# Mutating a nanobody against a bacterial beta-hydroxylase domain protein

The target was a bacterial aspartyl/asparaginyl beta-hydroxylase domain-containing protein.

Target sequence: MAGAGVNPAPFHDPARFPFVAELERHWQEIYAEFLAVQDALGDYVEAQLYDHGWQVFGLWNLPHREPLTEGVLRCPRTAALVEHLLPGHGAVAFSVLQPGARIKPHQGKAGPYLRCHLALEVPPGDCAIRVAAETRGWQEGRALVLDDRLEHEAWNLAAARRVVLLLDFIA

Starting nanobody, numbered sequentially along the chain: EVQLVESGGGQVETGGSLRLSCQASGSKIELYAFAWFRQRPGKEREFVATIGSESGSTTYGSSVKGRFTISRDNAKSTVYLQMNSLKPEDTAVYYCYANRLFSDSWGQGTQVTVSS

Predicted starting complex, target first:
Amino acid sequence: MAGAGVNPAPFHDPARFPFVAELERHWQEIYAEFLAVQDALGDYVEAQLYDHGWQVFGLWNLPHREPLTEGVLRCPRTAALVEHLLPGHGAVAFSVLQPGARIKPHQGKAGPYLRCHLALEVPPGDCAIRVAAETRGWQEGRALVLDDRLEHEAWNLAAARRVVLLLDFIA
Amino acid sequence: EVQLVESGGGQVETGGSLRLSCQASGSKIELYAFAWFRQRPGKEREFVATIGSESGSTTYGSSVKGRFTISRDNAKSTVYLQMNSLKPEDTAVYYCYANRLFSDSWGQGTQVTVSS
């Protein structure tokens, strides 16, 4: 029931996880690699979870952290940083919500992972994520840490896209 | 959403062989990594084999390495598990599993029974 060795909470204080500050320090390098691969975004495969506009570019799959060859080769600085900071990480991808996109309420996979969102583009306006009864927006260059095993949803009702680096990790 | 249906299970004698199939349906099946897991009587579900979405890289659990082979045919949207040199401890329900990033899907399972 409880998560991977941390207190149950919809959102966790990012300062409790040492890798977060280092990830945030490099956010502009990560963003530059996103910009270089943004032409290769694809619609997320679980079409039942959204109406439109949820696109991703993957670096690693589960269950065995399969490297996605294009992602690792085209984002080498991001890949090296993640492997250095989080040798036990789970899935890693860029995740984009286009204007008007909504991710419907759902629960993520059971397991030991928490989820980190490092924000790379955040539009002004109504763009947020709800986990259980708590809702947060993003701030460019800063991370959220959340428990996606709880019911959650997200939306971008703003006029420009929202971009995060999404990574699963074990606390 | 990807749906998975296993087939090919059954009863076989020790030392025999079986080939399991997993038919996948849905969009963009070629982007998924696939795996087989099994649940032996009284045990937790355990990893058997995986095959990646790209080069077809494979990894095996230590108890099946050298005896089992996972393969895929993207044109038929099918994943196979060739099981050779079967032992009674291979008796289990075998589950097909598919994953792409944050998405996973499980099949309903197929029973394999290996008799002495």

All structures and binding changes here came from computational predictions, and none was measured.

1. The mutant carrying G52D and N99L was predicted to come out behind its parent, the starting nanobody. Gly52 in CDR2 had grazed the target's Glu66, while Asn99 in CDR3 had rested against the target's Leu62 and hydrogen-bonded to its backbone. The mutant could not be placed reliably. An acid beside Glu66 or the loss of a polar side chain could each have been responsible.

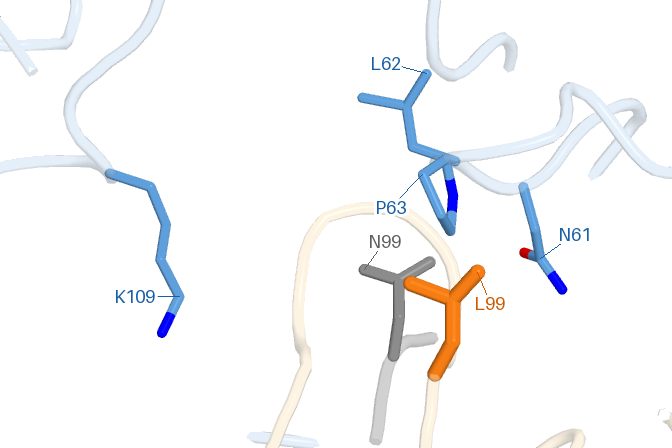
N99L near the target's Asn61, Leu62, Pro63 and Lys109, with the old side chain gray, the new one orange and target residues blue. Dashes in these pictures mark polar contacts in a single prediction; some don't hold up in repeat predictions, and the text doesn't count them.

2. With L101V and S103M in CDR3, the nanobody was expected to be a looser partner. Leu101 had nestled against the target's strand residues Val56, Gly58 and Ala93, and Ser103 had touched the target's Glu46 and made a backbone hydrogen bond to its Tyr44. No dependable binding mode emerged. Valine may have been too short, but the mutations were not separated.

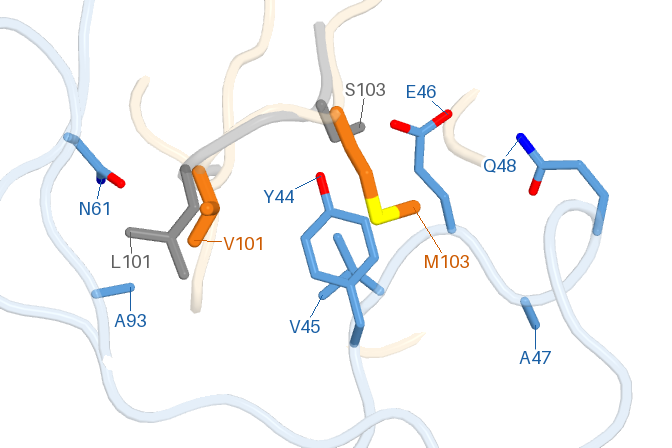
L101V and S103M laid onto the parent's pose, near the target's Tyr44, Glu46, Asn61 and Ala93.

3. D104G appeared to improve predicted binding greatly. Asp104 in CDR3 had leaned on the target's Lys109, whereas glycine made no lasting contact. The binder's Glu1 settled against the target's Gln48, and its Asn99 lost the hydrogen bond to Leu62. These contacts did not explain the gain, though glycine may have let the loop sit more comfortably. This mutant became the parent.

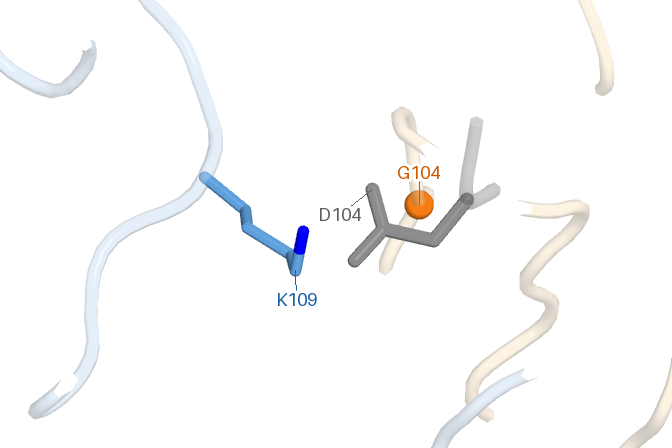
D104G beside the target's Lys109.

4. The model next covered L101G, which seemed to impair binding severely. Glycine removed the side chain that had covered the target's Val56, Gly58 and Ala93, and the complex could no longer be modeled with confidence. Together with the earlier valine mutant, this suggested that the patch needed leucine's nonpolar reach.

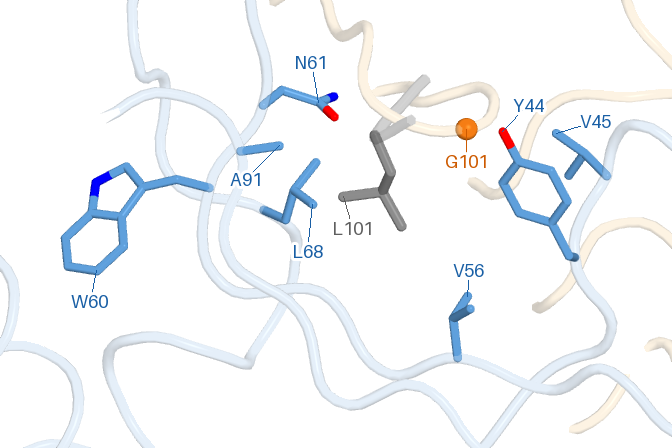
L101G among target residues including Tyr44, Val56, Asn61 and Ala91.

5. T59H was predicted to fall behind the parent. Thr59 in CDR2 lay against the target's His64, and histidine did the same. The larger ring found no new partner, and the contacts gave no clear reason for the loss.

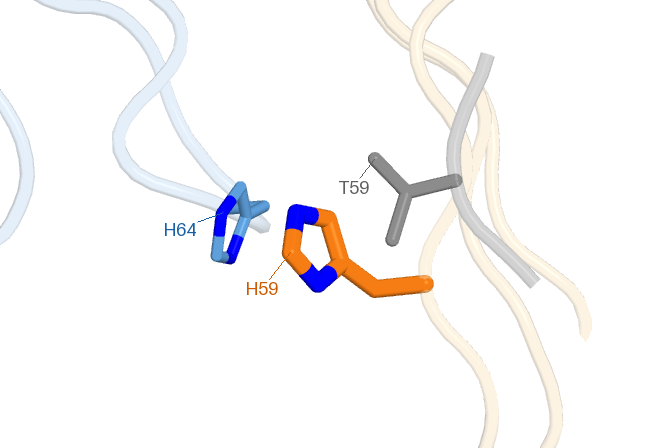
T59H beside the target's His64.

6. Engineering in R100Y gave what was computed to be a looser partner. Like Arg100, the new CDR3 tyrosine touched the target's Val45 and made a backbone hydrogen bond to its Tyr44. It also lay against Tyr44, as the binder's Leu101 now did, and the binder's Asn99 gained hydrogen bonds to the target's Asn61 and Leu62. The added contacts left the decline unexplained.

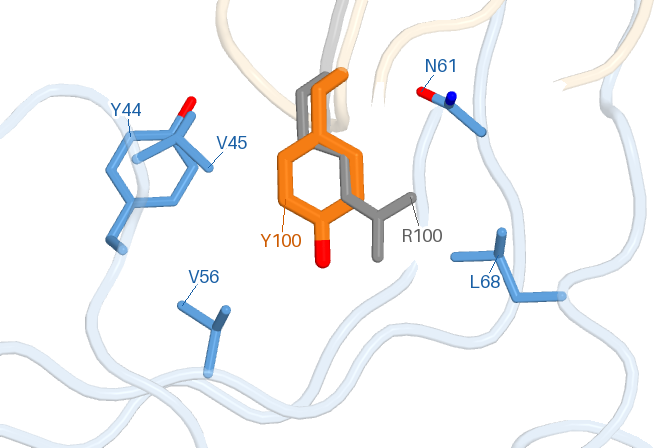
R100Y with the target's Tyr44, Val45 and Asn61.

7. S53A appeared to weaken predicted binding sharply. Ser53 in CDR2 had hydrogen-bonded to the target's Glu66 through both backbone and side chain, and the alanine mutant had no trustworthy pose. A hydroxyl is a good donor to a carboxylate, so its removal probably cost CDR2 an anchor.

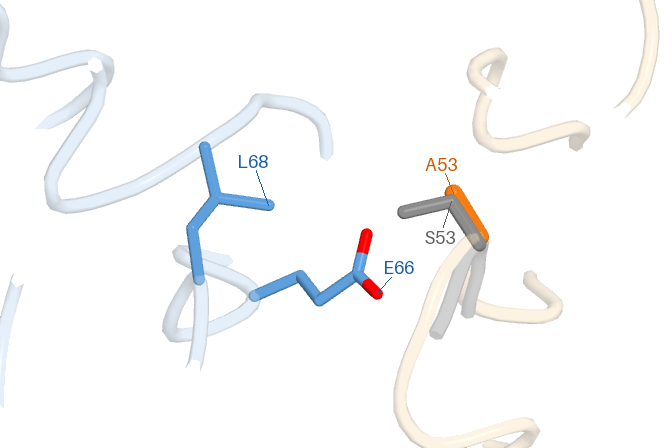
S53A near the target's Glu66 and Leu68.

8. When A35K was modeled, it seemed to damage binding badly. Ala35, at the end of CDR1, had only brushed the target's Pro63, and with lysine the binder's position became uncertain. A long, charged side chain probably had neither room nor a partner there.

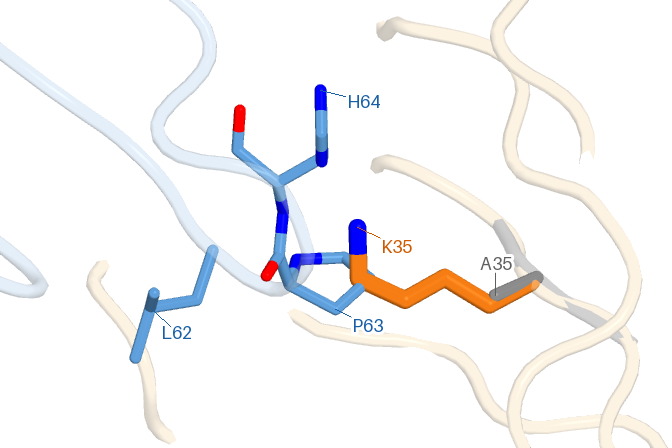
A35K laid onto the parent's pose, near the target's Leu62, Pro63 and His64.

9. R100Y and S103Y together were predicted to come out ahead of the parent. Tyr100 again lay against the target's Tyr44 and Val45. Tyr103 kept serine's backbone hydrogen bond to Tyr44 and its contact with Glu46, but traded its other contact with Tyr44 for one with the target's helical Leu49. Since R100Y alone had hurt this same parent, S103Y made the difference, at least alongside Tyr100, perhaps by covering that leucine with its ring. Both mutations were carried forward.

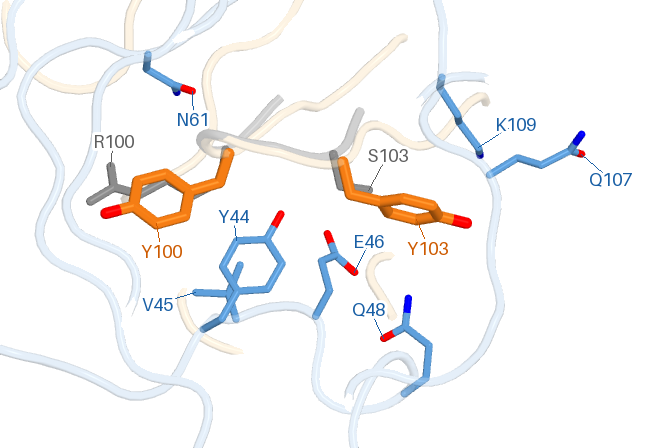
S103Y and R100Y near the target's Tyr44, Val45, Glu46 and Gln48.

10. With T59H in the new parent, the nanobody was expected to be an essentially unchanged partner. Here Thr59 only skimmed the target's His64, while histidine pressed against it and formed a hydrogen bond. That bond brought no net benefit, so threonine stayed.

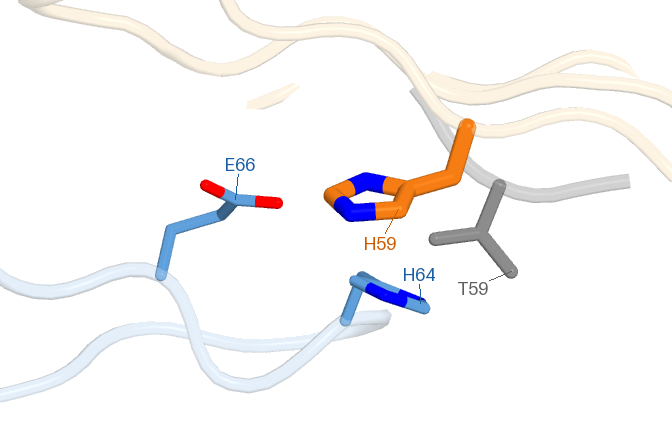
T59H near the target's His64 and Glu66.

11. Y103P with G104D appeared to reduce predicted binding greatly. Pro103 touched the target's Tyr44, Glu46 and Leu49 but lost the backbone hydrogen bond to Tyr44, as might be expected of a residue with no amide hydrogen. Asp104 returned to the target's Lys109, undoing an earlier favorable mutation. Either change could have contributed.

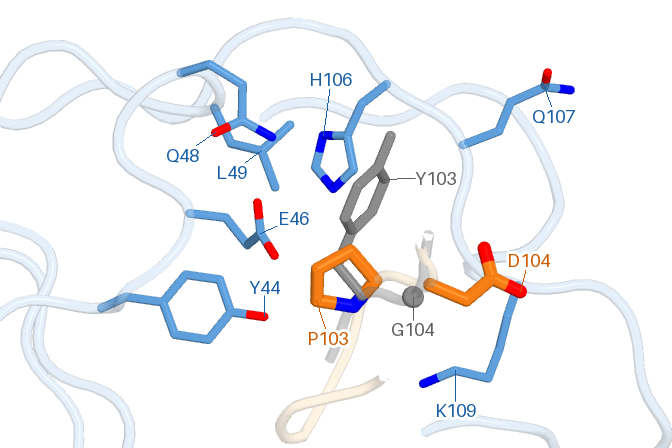
Y103P and G104D with the target's Tyr44, Glu46, Leu49 and Lys109.

12. The next mutation modeled was Y32L, and it seemed to impair binding heavily. Tyr32 in CDR1 had rested on the target's Val45 and Glu46 and hydrogen-bonded to the latter. Leucine scarcely reached Val45 and lost Glu46 altogether. A new contact between the binder's Phe37 and the target's Pro63 apparently could not replace the ring and hydroxyl.

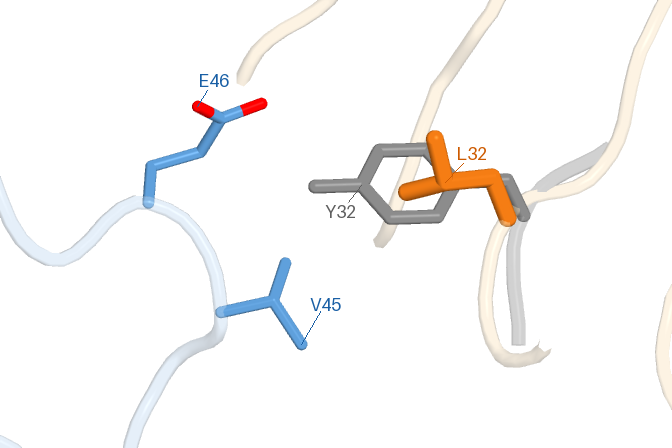
Y32L beside the target's Val45 and Glu46.

13. N99E was predicted to finish ahead of the parent. Glutamate preserved asparagine's backbone hydrogen bond to the target's Asn61 and its contact with Leu62, then reached the target's Lys109 to form a salt bridge. The binder's Leu101 also gained a backbone hydrogen bond to that lysine. Extra length and a complementary charge probably explained the gain, and this mutant became the parent.

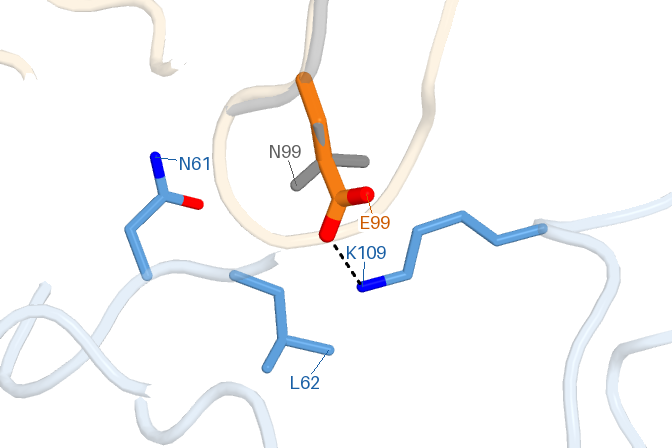
N99E with the target's Asn61, Leu62 and Lys109.

14. Building in E54L and F102W produced a far looser partner in the prediction. Glu54 in CDR2 had touched the target's Leu68 and hydrogen-bonded to its Glu66 and Thr69; leucine lost those bonds and made only glancing contact. Phe102 in CDR3 had filled a pocket of the target's Tyr44, Trp54, Val56, Ala93, Ser95, Arg115 and Leu166. Tryptophan stayed there but lost Ser95 and the backbone hydrogen bond to Tyr44. The binder's Leu101 gained contact with Tyr44 while losing Gly58 and Lys109, which hinted at crowding, though neither mutation could be blamed alone.

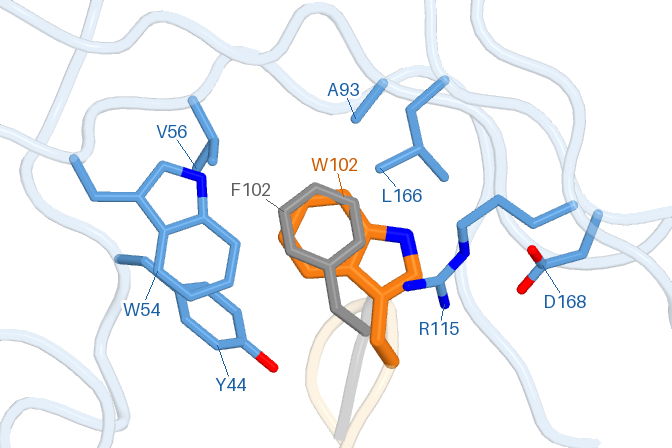
F102W among the target's Tyr44, Trp54, Val56, Ala93, Arg115 and Leu166.

15. T59G with Y103L appeared to lower predicted binding. Glycine gave up most of Thr59's contact with the target's His64. Leu103 kept tyrosine's backbone hydrogen bond and its contacts with the target's Glu46, Leu49 and His106, and added Gly108, but the binder's Tyr32 no longer lay against Glu46. The cost could have come from either site.

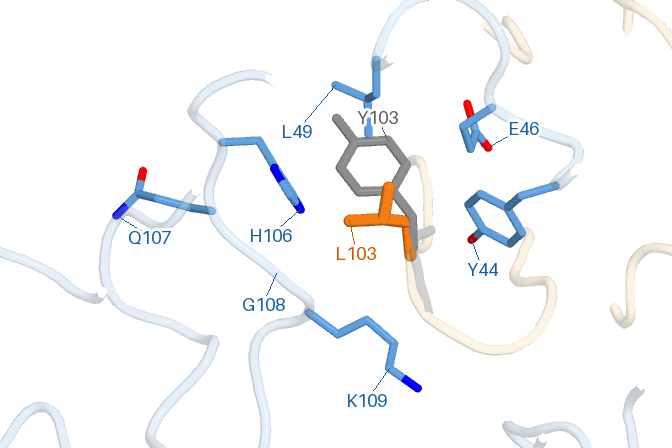
Y103L near the target's Tyr44, Glu46, Leu49, His106 and Gly108.

16. Modeled together, F102Y and Y103E seemed to impair binding strongly. Tyr102 lost the target's Ala93 and Ser95, perhaps because its hydroxyl fitted the pocket poorly. Glu103 hydrogen-bonded to the target's His106 but no longer touched Glu46, a fellow acid. The binder's Glu54 also sat close to the like-charged Glu66 of the target. These effects could not be disentangled.

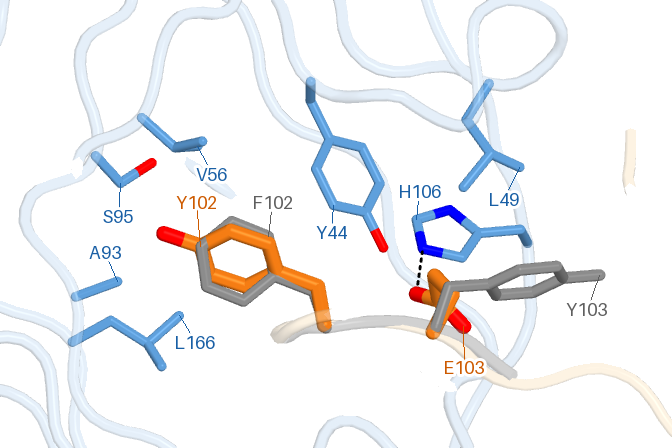
F102Y and Y103E with the target's Tyr44, Leu49, Ala93, Ser95 and His106.

17. Y32W was predicted to land far behind the parent. Tryptophan kept the target's Val45 but lost both the contact and the hydrogen bond with its Glu46. The binder's Val2 replaced its Lys28 against Val45, and its Ser105 picked up a hydrogen bond to Glu46, without making up the loss. As with leucine, the missing tyrosine hydroxyl offered a plausible reason.

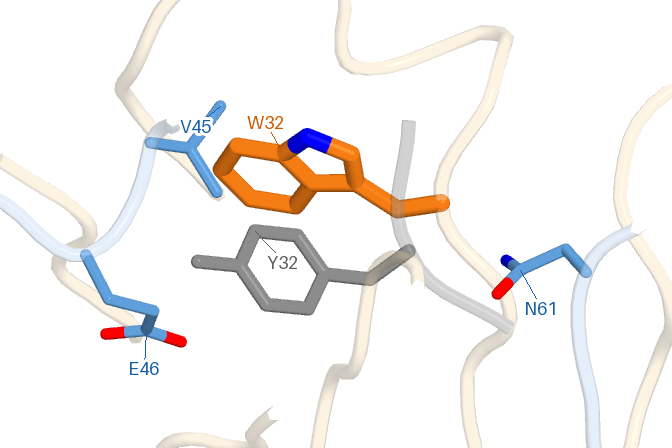
Y32W near the target's Val45, Glu46 and Asn61.

The best design overall was mutant 13, carrying N99E, R100Y, S103Y and D104G. Its interface was modeled with confidence, and it was predicted to bind far better than the starting nanobody.

Final sequence: EVQLVESGGGQVETGGSLRLSCQASGSKIELYAFAWFRQRPGKEREFVATIGSESGSTTYGSSVKGRFTISRDNAKSTVYLQMNSLKPEDTAVYYCYAEYLFYGSWGQGTQVTVSS

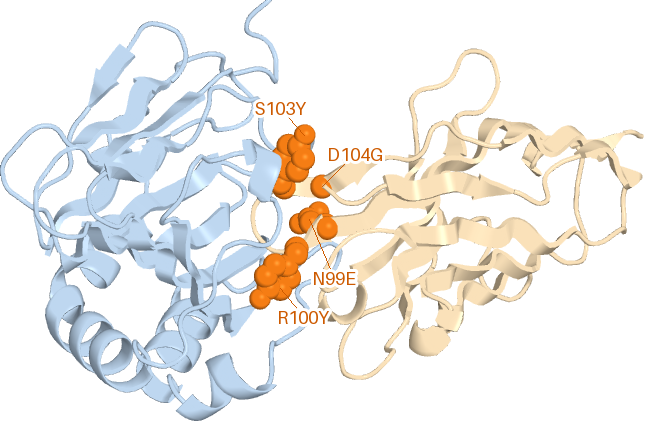
The final complex, with the target pale blue, the binder pale orange and side chains that differ from the start shown as orange spheres.

For this target, the predictions favored a CDR3 built around nonpolar side chains: Leu101 over the target's Val56, Gly58 and Ala93, and Phe102 in the pocket by its Trp54 and Leu166. Around these, they favored an acid at binder position 99 to meet the target's Lys109, glycine at 104, and tyrosine at 103 against the target's Leu49, with backbone hydrogen bonds to its Tyr44 intact. Tyr100 was favored only in company with Tyr103.

Outside CDR3, the predictions favored hydroxyls facing the target's acids, with the binder's Tyr32 at Glu46 and Ser53 at Glu66. The binder's Glu54 bonded to the target's Thr69 and looked worth keeping, while nothing tried at 59 beat threonine.

They argued against removing those hydroxyls, stripping the side chain from 101, putting lysine at 35 or keeping aspartate at 104. Larger rings at 102 and proline or glutamate at 103 also looked unpromising, though each was seen only alongside another mutation.